# Editing a minibinder against Arabidopsis ATG8h

The target was Autophagy-related protein 8h from Arabidopsis thaliana.

Target sequence: MGIVVKSFKDQFSSDERLKESNNIIAKYPDRIPVIIEKYSNADLPDMEKNKYLVPRDMTVGHFIHMLSKRMQLDPSKALFVFVHNTLPQTASRMDSLYNTFKEEDGFLYMCYSTEKTFG

Starting binder: QNSIKKFEELYKEYKKWLEKAKKKKGLSDQEVKDLLIEPIMLDPENDIEEIKKALEYAKSLVQ

Predicted structure:
Amino acid sequence: MGIVVKSFKDQFSSDERLKESNNIIAKYPDRIPVIIEKYSNADLPDMEKNKYLVPRDMTVGHFIHMLSKRMQLDPSKALFVFVHNTLPQTASRMDSLYNTFKEEDGFLYMCYSTEKTFG
Amino acid sequence: QNSIKKFEELYKEYKKWLEKAKKKKGLSDQEVKDLLIEPIMLDPENDIEEIKKALEYAKSLVQ
């Protein structure tokens, strides 16, 4: 891997991110703002888009399914999505994760990997 | 806002073309459901090109 992709936090100041998340919540109260980024060593495609407005009532499992389709993953390839180094249960609602794990900038941060363990 | 209205118009067109594509290609209910949900996760202010790509794809399925 020769190029380090700048993270969302590296691209935007905390003030810019907070203004954006507040704007999203005000305009789309039925959705949550999510940043999804690849864990650096994962053998998975890079996604050009890392910011999503996810329906509050979507399950984690459904969100993972949609990410897999967006990455055009082979059905045999496992995709794991983490929040704060923890695998959330697939039956959990995305808004429950948001309320629990959103950061002070108003975004829920998740990362994806091919492995069940973070590291 | 003009970008949000344009996005919503494009999504309405996308749904119309997707319904035509379902009939023509025999898409499964799950395939159609996933295709309808994909643009919902986009950001209407910043992802106009993404919804345009989705619309082109739906049109291509109709032939």

However plausible they seem, all structures and binding effects here were computed, not measured.

## The edges near target R70, H65 and K27

We began in the binder's third helix with E50->F, which was predicted to be probably harmful. The glutamate had formed a salt bridge with target R70, whereas the phenylalanine only grazed that arginine. In this setting, it seemed, a charge pair had been given up for very little. Binder D34 also stopped resting against target K69. The starting design remained the incumbent.

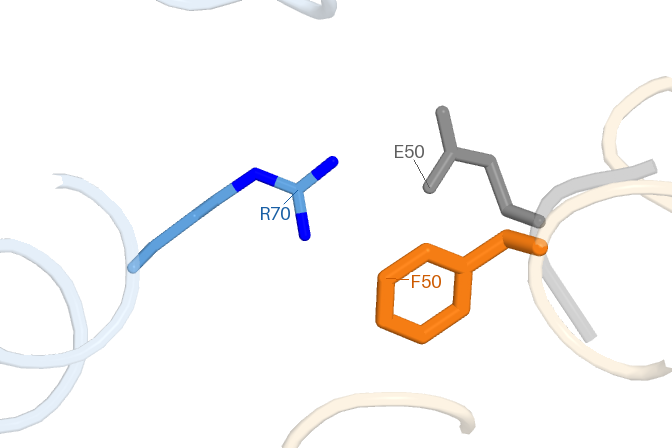
E50->F beside target R70, with the old side chain in gray, the new one in orange and the target in blue. The close-ups each come from a single predicted structure, whose polar contacts are dashed; only those that persist from model to model count as bonds in the text.

Next came Q30->E, in helix 2, and it probably underperformed in silico too. The glutamine had just brushed target H65, and the glutamate found no lasting partner. So small a change in contacts explained little, and the edit was dropped.

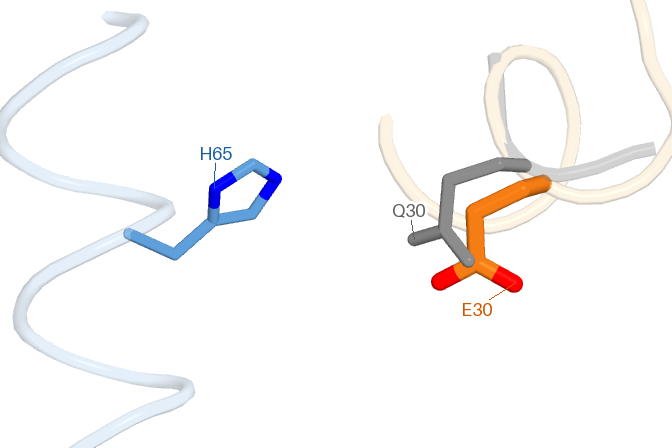
Q30->E, shown with target H65.

Q1->D, at the binder's very tip, was predicted to be severely damaging. The glutamine had made only glancing contact with target K27, yet with aspartate there, the binder could no longer be placed reliably. An acid near a lysine might have sounded attractive, and the old contact did not account for a loss this large.

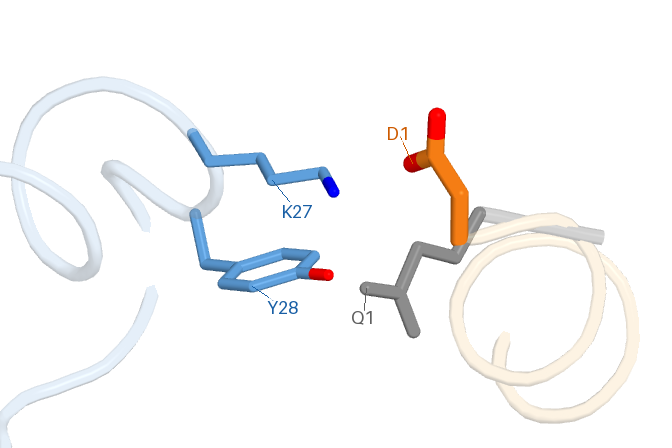
Q1->D with target K27 and Y28, the old binder laid onto the new pose.

## Helix 2 and the surface around target M66 and R31

The fourth trial, S3->P/P39->V, outperformed the incumbent in silico. Neither position, in helices 1 and 2 respectively, held a steady contact with the target before or after. The changes appeared at other residues. Binder I37 gained contact with target M58, and binder M41 with target Y52. Binder E38 moved its salt bridge from target R70 to K69, while binder D34 let go of that lysine.

Why might that have happened? Proline tends to distort a helix from within but is often comfortable at its start, so either edit could have adjusted how the binder sat. Their effects were never separated, and both were carried forward.

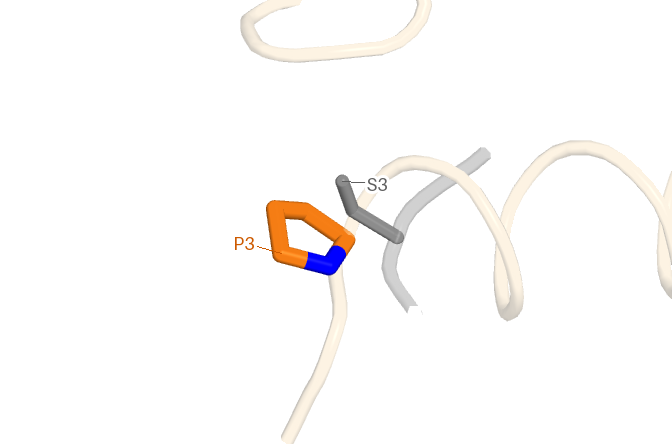
S3->P, with no target residue near enough to be drawn.

On that new incumbent, D34->I/D47->S was predicted to be very harmful. Binder D34, in helix 2, had hydrogen-bonded to target H62 and H65 and leaned on M66. Binder D47, in helix 3, had lain against target K49 in a salt bridge. After the edits, no dependable binding arrangement emerged. An isoleucine side chain cannot hydrogen-bond and serine carries no charge, so losing either polar anchor could have been responsible.

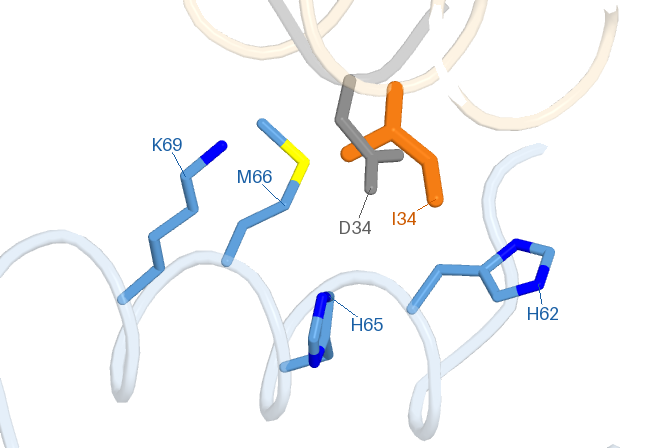
D34->I among target H62, H65, M66 and K69.

I40->E, near the end of helix 2, underperformed by a wide margin in silico. The isoleucine had held target R31 through both a backbone hydrogen bond and side-chain packing. Glutamate kept only the backbone bond and, despite its charge, formed no salt bridge with the arginine. Binder M41 also lost target V54, and binder L42 lost target K49, although other contacts appeared. The likely lesson was that a nearby positive charge did not make this a good home for an acid.

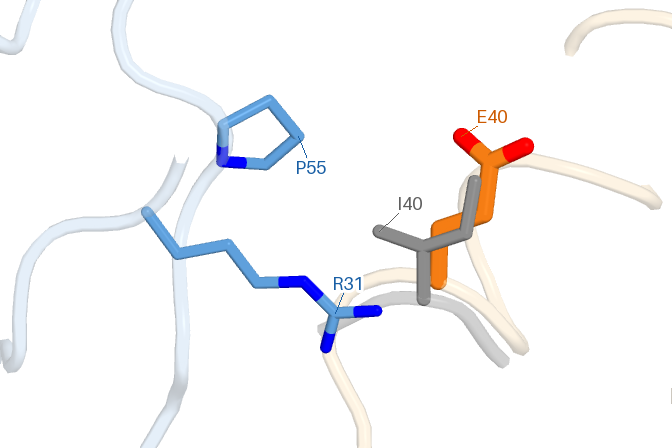
I40->E next to target R31 and P55.

Then came I4->S/I37->D, a pair predicted to be damaging. In helix 1, binder I4 had rested on target K27, while the serine merely skimmed target Y28. In helix 2, binder I37 had touched target M58 and M66. Aspartate kept M66 and hydrogen-bonded to target H62, but it lost M58, and binder D34 lost its own bond to H62. Putting a charge beside the methionines was plausibly costly, though the smaller side chain at position 4 may have shared the blame.

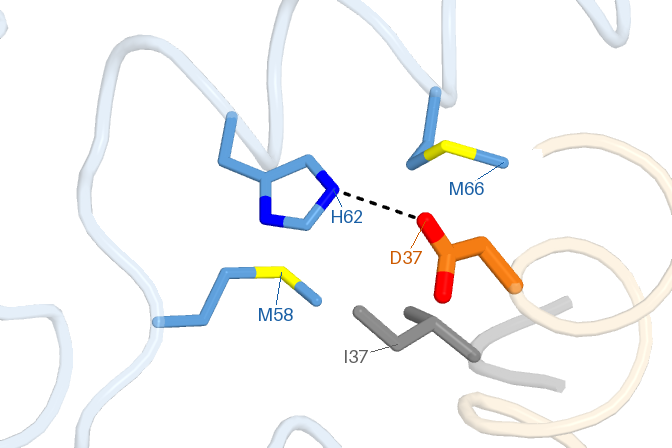
I37->D with target M58, H62 and M66.

With D34->Y/M41->Y, the design heavily underperformed in silico. Consider what binder M41 had been doing at the end of helix 2. Its side chain had nestled among target Y52, V54, M58, F63 and M66, and its backbone had hydrogen-bonded to that of target L53. Binder D34 had engaged target H62, H65 and M66. With the tyrosines, the binder's position became uncertain. A rigid ring may have fitted the hydrophobic pocket less well than flexible methionine, but D34 had been removed as well, so the cause stayed open.

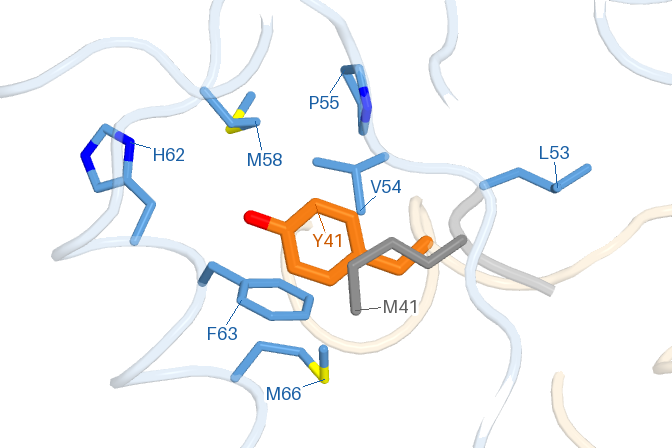
M41->Y surrounded by target L53, V54, P55, M58, H62, F63 and M66.

I40->W/D43->I was predicted to be strongly harmful. Tryptophan preserved both the backbone bond and the packing with target R31. In the loop after helix 2, isoleucine replaced the aspartate's salt bridge to target K51 with nonpolar contact against K51 and L53. Binder I37 also slipped off target M58. The missing charge pair was a reasonable suspect, although the bulk of tryptophan could not be cleared.

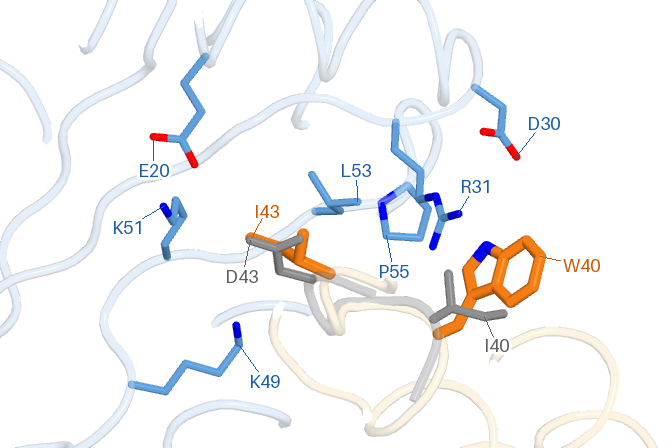
I40->W/D43->I with target residues including R31, K51, L53 and P55.

The next edit, I37->L, was predicted to be advantageous. Isoleucine had touched target M58 and M66, and leucine kept only M58. Meanwhile binder M41 exchanged target Y52 for P55, and binder E38 lost its bridge to target K69. These contacts offered no obvious reason for a gain. Leucine generally suits a helix better than beta-branched isoleucine, so it may have steadied helix 2 while keeping the site hydrophobic. It joined P3 and V39 in the incumbent.

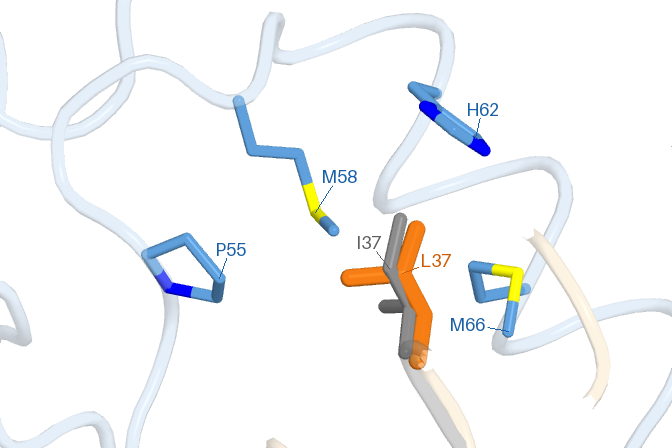
I37->L near target P55, M58, H62 and M66.

## The loop and helix 3, facing target E48, K49 and K51

E19->L/E50->F was predicted to be harmless, with no real gain. Position 19, in helix 1, had no stable target contact with either side chain. Binder E50 had bridged to target R70 but also sat near the like charge of target E48. This time the phenylalanine settled against target E48 and K49. New packing and reduced repulsion may have offset the lost bridge, and the incumbent stayed.

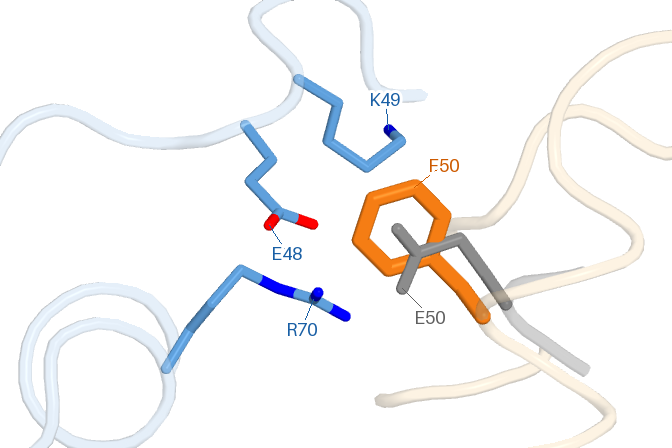
E50->F, from E19->L/E50->F, with target E48, K49 and R70.

W17->Y/E50->F roughly matched the incumbent in silico. Neither aromatic residue at position 17, also in helix 1, engaged the target steadily. Position 50 again traded target R70 for E48 and K49, which again looked like an even exchange. Neither edit was kept.

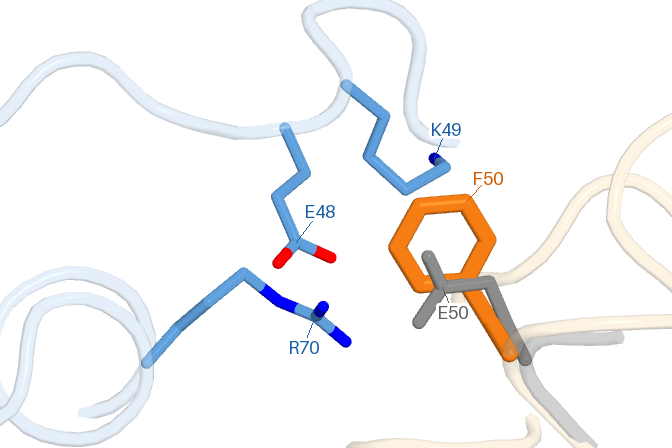
E50->F, from W17->Y/E50->F, with target E48, K49 and R70.

Back in the loop, D43->Y was predicted to be highly damaging. The aspartate had paired with target K51, despite lying near the acidic target E20. With tyrosine, no trustworthy placement of the binder was found. Because this edit came alone, it tied the loss to position 43 and suggested that a small, negative side chain there was worth the nearby repulsion.

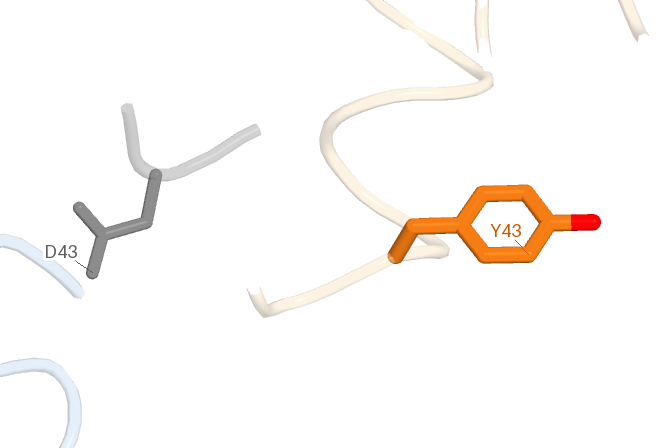
D43->Y, with the old binder laid onto the new pose and no target residue near enough to be drawn.

E45->G/E50->Q was predicted to be tolerated, leaving the design about level. In the loop, binder E45 had bridged to target K27 while sitting near target E20, and glycine gave up both the attraction and the repulsion. Glutamine at position 50 replaced the bridge to target R70 with a hydrogen bond and lay against target K49. Apparently these salt bridges mattered less than the one made by binder D43. The incumbent was unchanged.

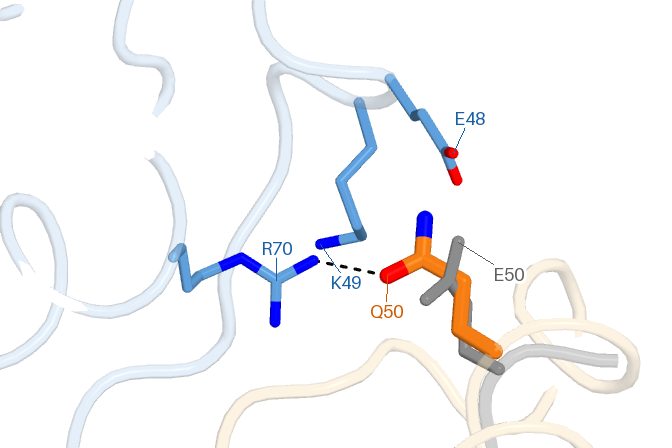
E50->Q alongside target E48, K49 and R70.

E38->Y/D43->L underperformed badly in silico. Binder E38, in helix 2, had touched target M66 and bridged to R70. Tyrosine instead lay along that arginine and hydrogen-bonded to it, and binder E50 lost its own bridge there. Leucine at position 43 touched target K51, Y52 and L53 but could not pair with the lysine's charge. The tyrosine may have contributed, but every trial that removed D43 had now gone the same way, suggesting that hydrophobic contact was a poor substitute.

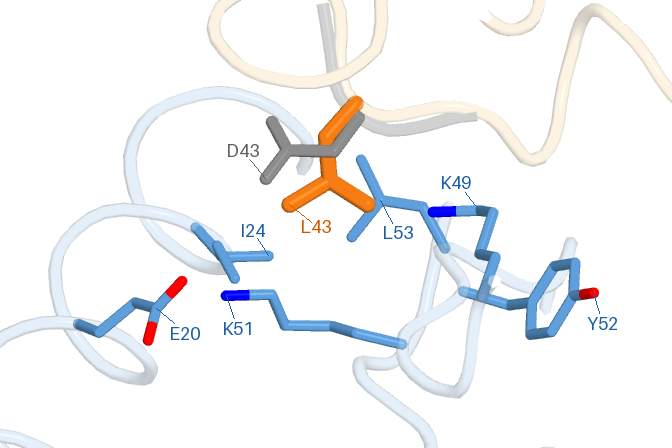
D43->L with target E20, I24, K49, K51, Y52 and L53.

Q30->E/E50->F was predicted to be slightly helpful. Binder Q30 had only flicked against target H62, and glutamate made no persistent contact. Phenylalanine once more lay on target E48 and K49, replacing both the R70 bridge and the like-charge encounter with E48. Each edit had probably been harmful alone in the starting design, so the intervening edits, or the pairing itself, may have changed their effect. The contacts did not explain why this pair edged ahead, but both edits were kept.

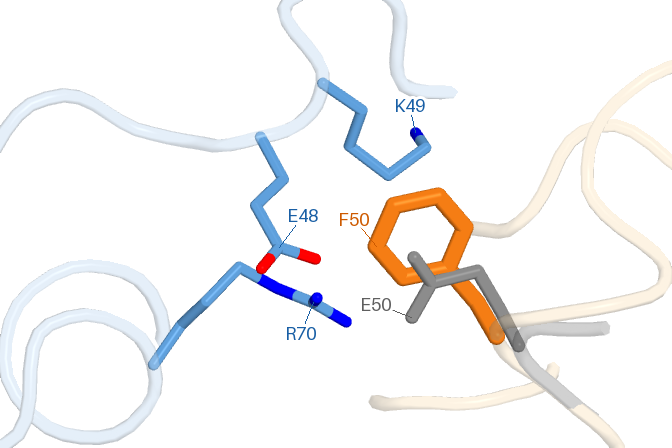
E50->F, from Q30->E/E50->F, with target E48, K49 and R70.

## The interface as a whole

The best design carried S3->P/Q30->E/I37->L/P39->V/E50->F. It far outperformed the starting binder in silico, and its interface was predicted with moderate confidence.

Final binder: QNPIKKFEELYKEYKKWLEKAKKKKGLSDEEVKDLLLEVIMLDPENDIEFIKKALEYAKSLVQ

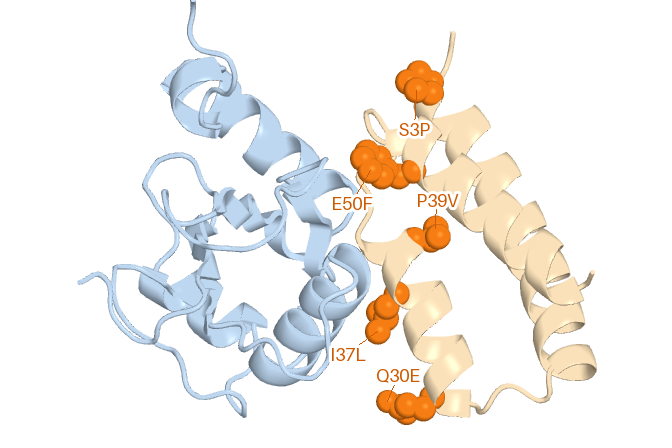
The final complex, with the target in pale blue, the binder in pale orange and side chains that differ from the start as orange spheres.

So what did this target want from a binder? The predictions favored a hydrophobic center. Binder M41 lay among target L53, V54, P55, M58, F63 and M66, with its backbone bonded to L53. Beside it, position 37 did best as leucine against target M58, and position 40 as isoleucine, with its backbone bonded to target R31.

Around that center, the predictions favored small acidic side chains. The clearest case was binder D43, facing target K51. Binder D34, facing target H62, H65 and K69, and binder D47, facing target K49, also looked worth keeping, though they were changed only in pairs. Binder positions 45 and 50 were more forgiving, with 50 accepting glutamine or phenylalanine in the later designs. Away from direct contact, P3 and V39 were favored together.

The predictions argued against hydrophobic or aromatic replacements for binder D43, glutamate at position 40 and aspartate at position 1. On the weaker evidence of paired edits, they also argued against aspartate at position 37 and tyrosine in place of M41.